The target is a SnoaL-like domain-containing protein from Bacteroidota, and the sequence shown may be one domain of it. The site combines a helical face with a pocket lined by strands, where aromatic side chains lie beside an aspartate.

Target sequence: MARSKEIAEAFGVSLDQDDFERCKTLLDANCIYVIGDETLNGPTDIAGSYEANMIAGRRKLDKLEWGQSRIEALNDGTFFVHFTDYLTHKGEAYTHRCKQRLTIEDNKVTRIEHIHDETEQQALNGYYKGVGLL

Starting 74-residue minibinder: QDDDAYELLKDLRSAFFEILAKNEELRRLFRMVRNGEDKEYVRREIEEVYNELKEEGAPKSELFVLFVLLEMLD

Folding the sequences together gives this model.
Amino acid sequence: MARSKEIAEAFGVSLDQDDFERCKTLLDANCIYVIGDETLNGPTDIAGSYEANMIAGRRKLDKLEWGQSRIEALNDGTFFVHFTDYLTHKGEAYTHRCKQRLTIEDNKVTRIEHIHDETEQQALNGYYKGVGLL
Amino acid sequence: QDDDAYELLKDLRSAFFEILAKNEELRRLFRMVRNGEDKEYVRREIEEVYNELKEEGAPKSELFVLFVLLEMLD
């Protein structure tokens, strides 16, 4: 538990700092990243997707800043990593929050599951619409 | 909906997941960039795929991923 939580925290920090090489080192070689029924496999593709998200967000928004991630240990031995994103576009600030579930085995992240939150997604879409990105 | 996919910035931590999960060519290019292959060679590969997809009328979301790859090289 304590060692696994340290791995989860390091994963969150690596993304907070855009340290995608560090991110890769924390992922198991067979790590899977799941959203709904779609999957990315392996550290290179997974870390690459996070890097692409960072670049895309900073290209489309006037400013995008990651807040400090927070780890929540769950009763089943997995963890939530909670992300906070600070967006600024056309002078309008917005704070976005989302979370992913991490499964950690043998000091490596073996599974990442993005947790869909319809309310948060609709709020984000509303922000995008309000600033002309939709 | 499919014609506006690139303009929908989903959860910022998962925005490009679906495109990468479904598109092996884009995954291949991501790997070339991430693996530190020769920048000039990788740039030509990305530009070639961009031109092919643009000529085929590919969605803006796929073309945008290629711009992101070029940014990652620089």
């Amino acid at each position: 538990m304590a060692r696994s939580k340290e791995i989860a925290e390091a994963f969150g920090v690596s993304l907070d700092q855009d340290d995608f090489e560090r991110c890769k080192t924390l992922l198991d070689a067979n790590c899977i990243y799941v959203i709904g029924d779609e999957t990315l496999n392996g550290p290179t593709d997974i870390a690459g997707s996070y890097e692409a998200n960072m670049i895309a967000g900073r290209r489309k928004l006037d400013k995008l800043e990651w807040g400090q991630s927070r780890i929540e240990a769950l009763n089943d031995g997995t963890f939530f990593v909670h992300f906070t994103d600070y967006l600024t576009h056309k002078g309008e600030a917005y704070t976005h929050r989302c979370k992913q579930r991490l499964t950690i085995e043998d000091n490596k992240v073996t599974r990442i599951e993005h947790i869909h939150d319809e309310t948060e997604q609709q709020a984000l879409n509303g922000y995008y619409k309000g600033v002309g990105l939709l | 909906q499919d014609d506006d996919a690139y303009e929908l910035l989903k959860d910022l931590r998962s925005a490009f997941f679906e495109i990468l999960a479904k598109n092996e060519e884009l995954r291949r290019l991501f790997r070339m960039v991430r693996n530190g292959e020769d920048k000039e060679y990788v740039r030509r590969e990305i530009e070639e795929v961009y031109n092919e997809l643009k000529e085929e009328g590919a969605p803006k979301s796929e073309l945008f991923v290629l711009f992101v790859l070029l940014e990652m090289l620089d």

All structures and binding effects described here are computed, not measured. Each step modifies the incumbent, the best design so far. Target residues are labelled as such; all others belong to the binder.

## Step 1: K10E and R13F

The loop changes K10E and R13F cause a large predicted loss and are dropped. In the incumbent, Arg13 lies against target Trp66, Phe83 and Cys98 and pairs with target Asp85, while Lys10 makes only glancing contact. The variant cannot be placed reliably. Losing the arginine's charge is a plausible cause, though neither change is isolated.

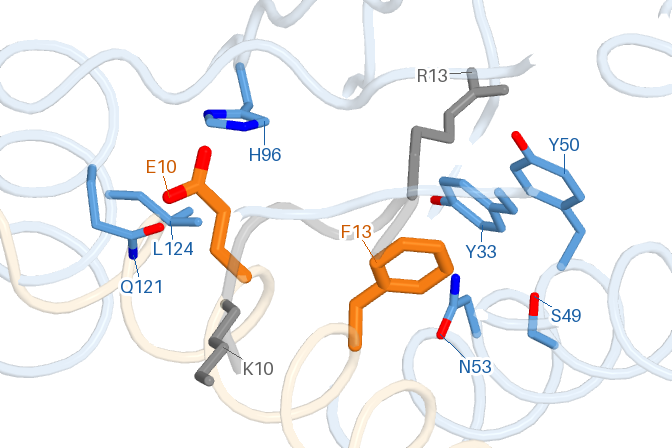
R13F and K10E overlaid on the earlier pose near target Tyr33, Asn53 and Gln121, with old side chains gray, new ones orange and target residues blue. Here and below, any dashes link polar atoms that lie close in one sampled model; a bond that most other predictions lack is treated as absent in the text.

## Step 2: F17L and F30P

With F17L and F30P, predicted binding is much weaker, and the incumbent stays. Phe17 in helix 2 covers target strand residues Tyr33 to Ile35 and Glu38 to Leu40; Phe30 in helix 3 rests on target Gly48 and Ala52. No dependable binding geometry emerges. Leucine offers less surface, and proline may disrupt helix 3.

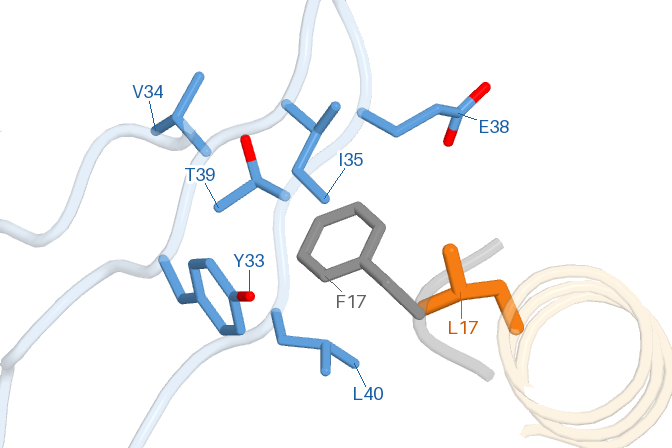
F17L overlaid on the earlier pose beside target Tyr33, Ile35 and Leu40.

## Step 3: F17L

F17L alone leaves predicted affinity about the same and is not kept. Leucine gives up target Val34 and Thr39 but retains target Tyr33, Ile35, Glu38 and Leu40, which apparently suffices. This implicates F30P in the previous loss.

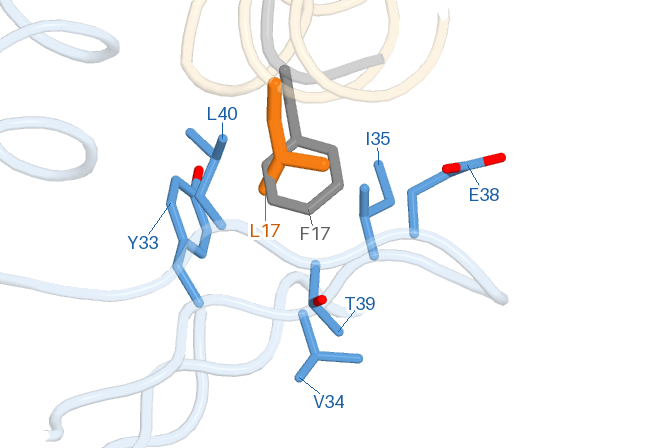
F17L against target Tyr33, Ile35, Glu38 and Leu40.

## Step 4: S14Y and E71A

S14Y with E71A matches the incumbent in silico and is set aside. In the loop, Tyr14 adds target Ile35 to serine's contact with target His114. In helix 5, Ala71 forfeits a salt bridge to target Arg59. The effects may cancel, or both may be small.

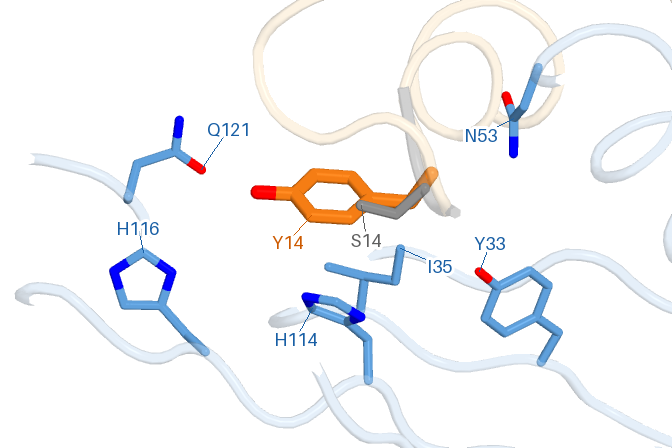
S14Y near target Ile35 and His114.

## Step 5: S14F and K22Y

Predicted affinity decreases with S14F and K22Y, and both are discarded. Ser14 touches target His114 and Lys22, in helix 2, meets target Glu38, but the variant's placement is too uncertain for comparison. Since step 4 tolerates a ring at position 14, removing the positive charge near that glutamate is the likelier cause.

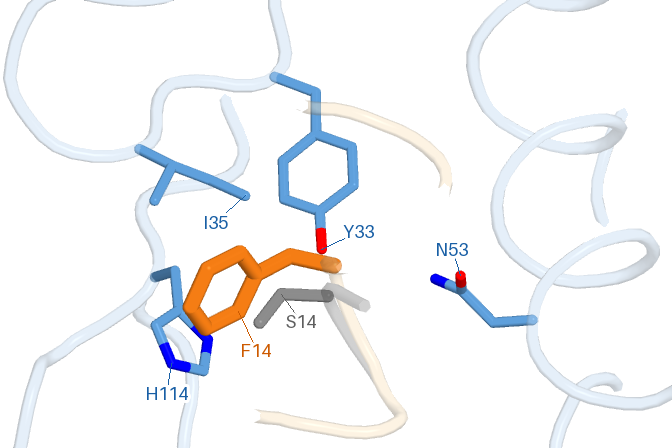
S14F among target Tyr33, Ile35, Asn53 and His114.

## Step 6: L12P

L12P improves the modelled interface and enters the incumbent. The loop residue exchanges target Asp85 and Leu87 for target Trp66 and His96, and Arg13 now packs against its salt-bridge partner. Backbone hydrogen bonds from position 12 to target Asn53 and from Arg13 to target Tyr33 disappear. Proline may more than compensate by stiffening the loop and fitting against aromatic rings.

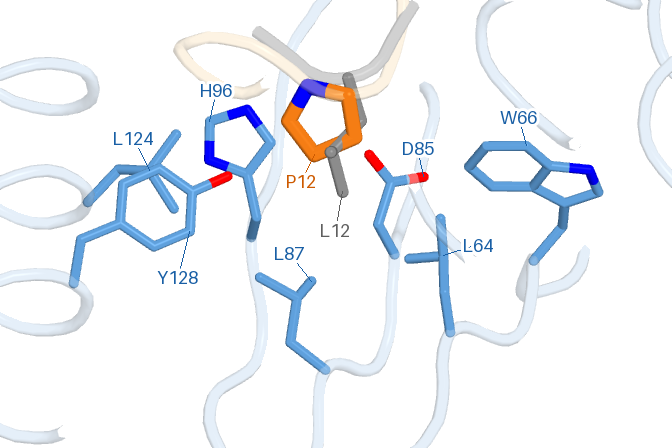
L12P beside target Trp66, Asp85, Leu87 and His96.

## Step 7: A21L and V68T

A21L with V68T underperforms in silico and is not retained. Leu21 reaches target Glu38, which alanine only grazes. In helix 5, Thr68 keeps target Ile55 but loses valine's contacts with target Ala52 and Ala56. Either reduced nonpolar packing or the accompanying loss of Lys22's contact with target Glu38 could be responsible.

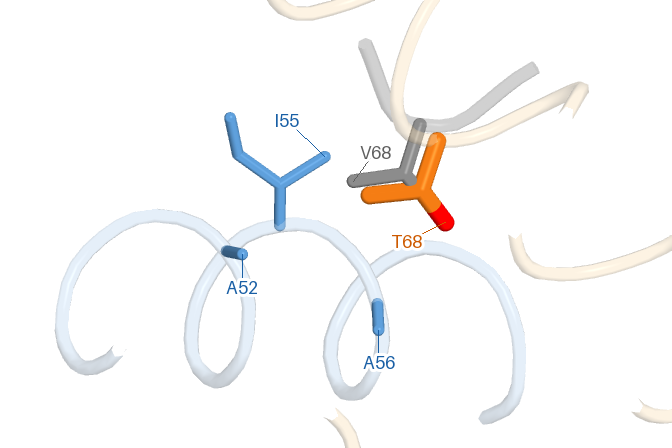
V68T facing target Ala52, Ile55 and Ala56.

## Step 8: S14V

Predicted binding is essentially unchanged by S14V, so the incumbent stands. Valine keeps target His114 and adds target Ile35, but Asp11 loses its hydrogen bond to that histidine, possibly offsetting the extra packing.

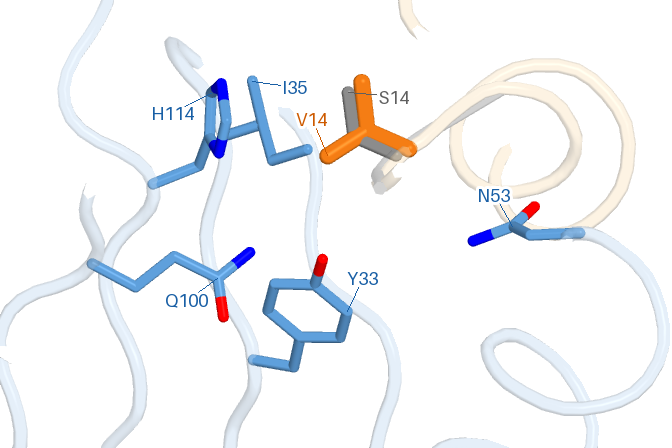
S14V near target Ile35 and His114.

## Step 9: E18R and R34M

E18R and R34M give neither a predicted gain nor a loss and are left out. Position 18 goes from no stable contact to brushing target Glu38. In helix 3, Met34 trades salt bridges with target Glu21 and Glu51 for packing on target Thr44 and Gly48. It also removes a like charge near target Lys24, which may help balance the exchange.

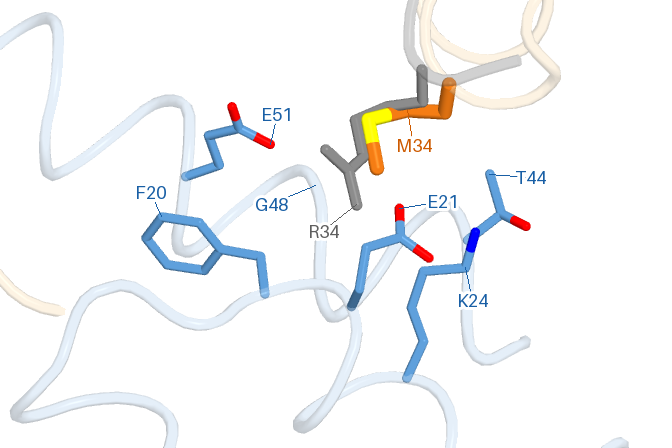
R34M among target Glu21, Lys24, Thr44, Gly48 and Glu51.

## Step 10: F17Y and E71G

The modelled interface deteriorates sharply with F17Y and E71G, and neither is kept. The variant has no reliable bound arrangement. Tyrosine's hydroxyl may fit poorly where Phe17 meets the target strands, while glycine cannot pair with target Arg59 and may loosen helix 5.

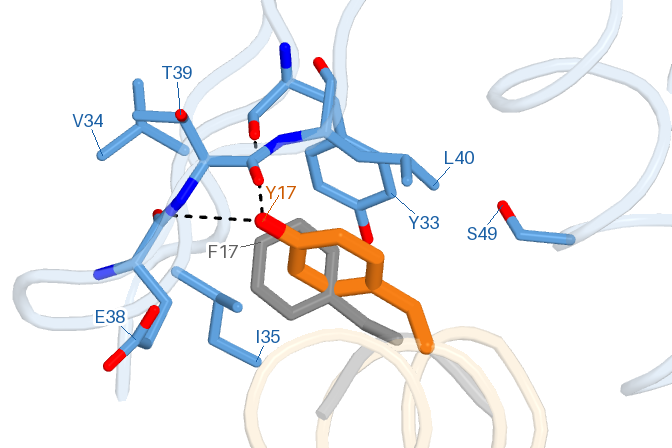
F17Y beside target Tyr33, Ile35, Leu40 and Ser49.

## Step 11: D11S and S14V

Predicted binding is stronger with D11S and S14V, and both are carried forward. Ser11 loses aspartate's hydrogen bond to target His114 but keeps the one to target His96 and packs against that ring. Val14 again adds target Ile35, and Pro12 gains target Leu87. Because S14V alone is neutral, the gain appears to require D11S, perhaps through relieving repulsion from target Asp85.

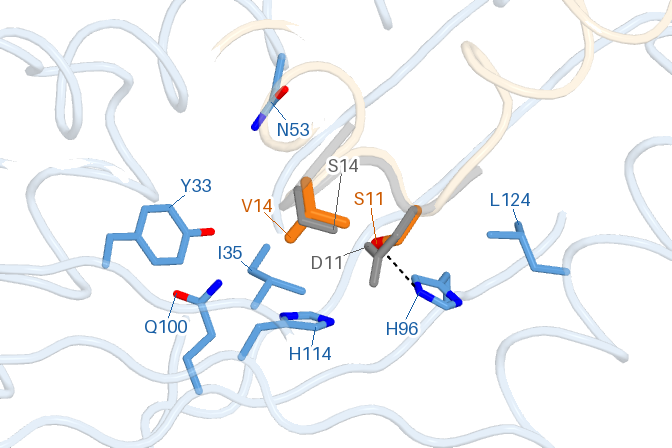
D11S and S14V with target Ile35, His96 and His114.

## Step 12: R13E

R13E greatly decreases predicted affinity and is rejected. Glutamate preserves the backbone hydrogen bond to target Asn53 and the packing against target Trp66, Phe83 and Cys98, but the salt bridge to target Asp85 becomes a meeting of negative charges. Filling this pocket therefore seems insufficient without a complementary charge.

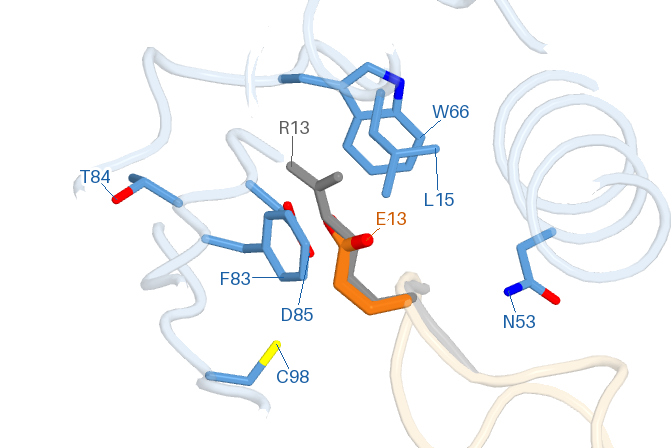
R13E among target Trp66, Phe83, Asp85 and Cys98.

## Step 13: A15E and F67M

A15E and F67M leave predicted binding level and are not adopted. In helix 2, Glu15 keeps the backbone bond to target Asn53 and adds a salt bridge to target Lys60. Position 67, previously without stable contact, just reaches target Arg59. The new ion pair may do little more than repay the cost of shedding water.

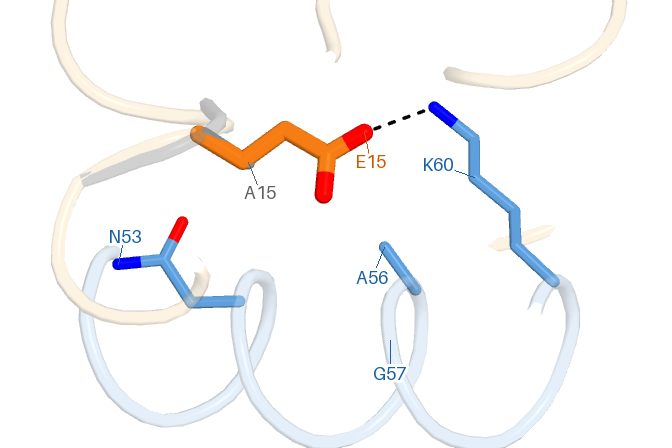
A15E near target Asn53 and Lys60.

## Step 14: Y6E and F30L

Y6E and F30L bring a large predicted gain and join the incumbent. In helix 1, Glu6 gives up tyrosine's contact with target Leu134. Leu30 keeps target Gly48 and exchanges target Ala52 for target Asp45. Leucine may seat helix 3 more comfortably, but the contacts neither explain so large an effect nor show which change supplies it.

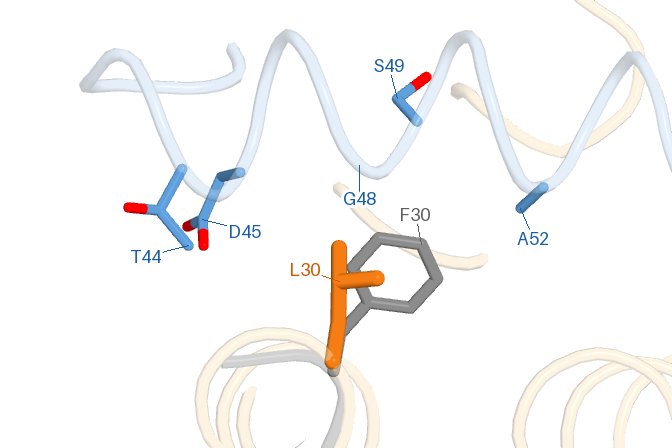
F30L against target Asp45, Gly48 and Ala52.

## Step 15: D4E and L20V

D4E with L20V underperforms in silico by a wide margin, and the incumbent remains. Neither residue at position 4 makes stable target contact. In helix 2, Val20 loses leucine's contact with target Ser49 and only skims target Leu40, while Leu30 loses target Asp45. The shorter, less helix-favoring valine is the likelier cause.

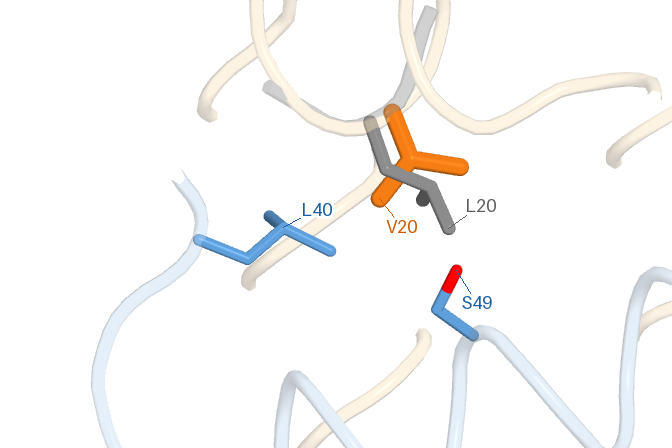
L20V beside target Leu40 and Ser49.

## Step 16: R34M and V68T

Predicted affinity increases with R34M and V68T, and both are retained. Met34 again surrenders the salt bridges, adding target Ala47 to contacts with target Thr44 and Gly48. Thr68 loses target Ala56 but holds target Ile55 and, unlike in step 7, keeps target Ala52 and hydrogen-bonds to target Arg59. Phe64 loses target Ala56 and Arg59. Neither change accompanies a gain in its earlier pairing, so the benefit probably depends on context.

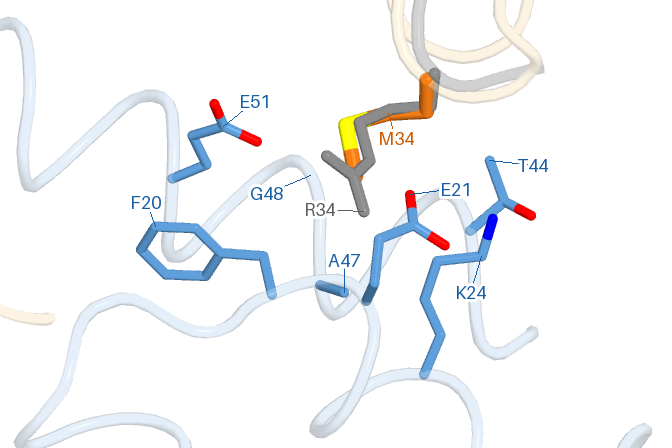
R34M near target Thr44, Ala47 and Gly48.

## Step 17: K10E and F17I

K10E and F17I produce a predicted loss and are dropped. Glu10 preserves lysine's backbone hydrogen bond to target Tyr128. Ile17 retains only target Tyr33 and Ile35 from phenylalanine's broad patch, and Lys22 loses its salt bridge to target Glu38. Isoleucine covers less of the strands than leucine does in step 3, which may explain the difference, although K10E could contribute.

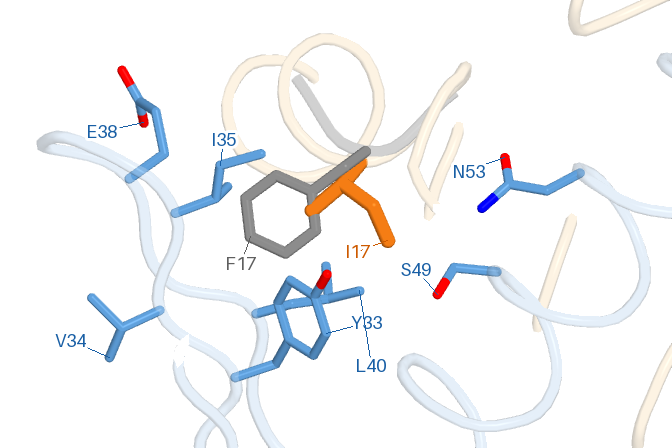
F17I facing target Tyr33, Ile35, Glu38 and Leu40.

## Step 18: L9P and E71V

With L9P and E71V, predicted affinity holds steady, and the incumbent is unchanged. Pro9 in helix 1 keeps target Leu134, adding packing on target Tyr128 and a backbone hydrogen bond to target Gln121. Val71 touches target Ile55 and Arg59, but that arginine loses both its salt bridge and its hydrogen bond with Thr68. These exchanges may balance.

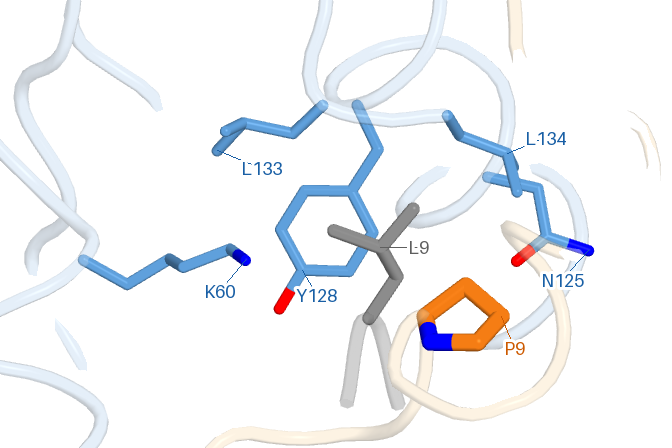
L9P near target Tyr128 and Leu134.

## The resulting design

The best design comes from step 16 and carries Y6E, D11S, L12P, S14V, F30L, R34M and V68T. Its interface is confidently modelled, and its predicted binding is much stronger than that of the starting design.

Final sequence: QDDDAEELLKSPRVAFFEILAKNEELRRLLRMVMNGEDKEYVRREIEEVYNELKEEGAPKSELFVLFTLLEMLD

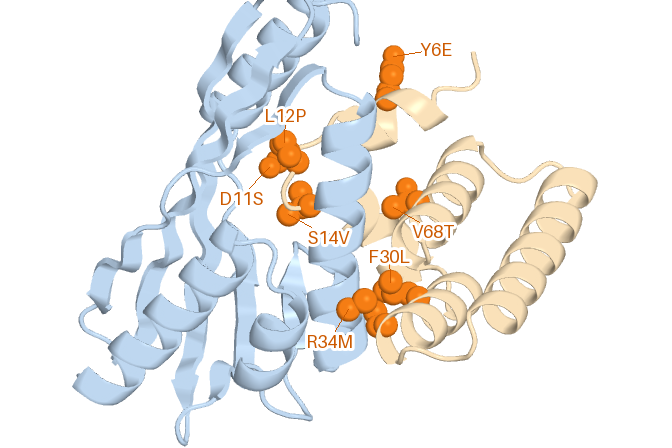
The final complex, with the target pale blue, the binder pale orange and side chains that differ from the start as orange spheres.

In the pocket, the predictions favor a loop that presents Arg13 to target Asp85, flanked by neutral Ser11, Pro12 against target Trp66, and a tolerant position 14 where valine reaches target Ile35. The backbones of Arg13, Ala15 and Phe16 hydrogen-bond to target Asn53. Helix 2 is best served by phenylalanine or leucine at 17 across the target strands, leucine at 20, and lysine at 22 near target Glu38.

Along the target's helical face, the predictions favor aliphatic Leu30 (introduced with Glu6) and the combination of nonpolar Met34 with hydrogen-bonding Thr68. Arg31 pairs with target Asp45, and Glu71 with target Arg59, though the latter bridge appears replaceable. The clearest thing to avoid is a negative charge at 13. Evidence from paired changes also argues against phenylalanine at 13, tyrosine or isoleucine at 17, valine at 20, tyrosine at 22, and helix-breaking residues at 30 or 71.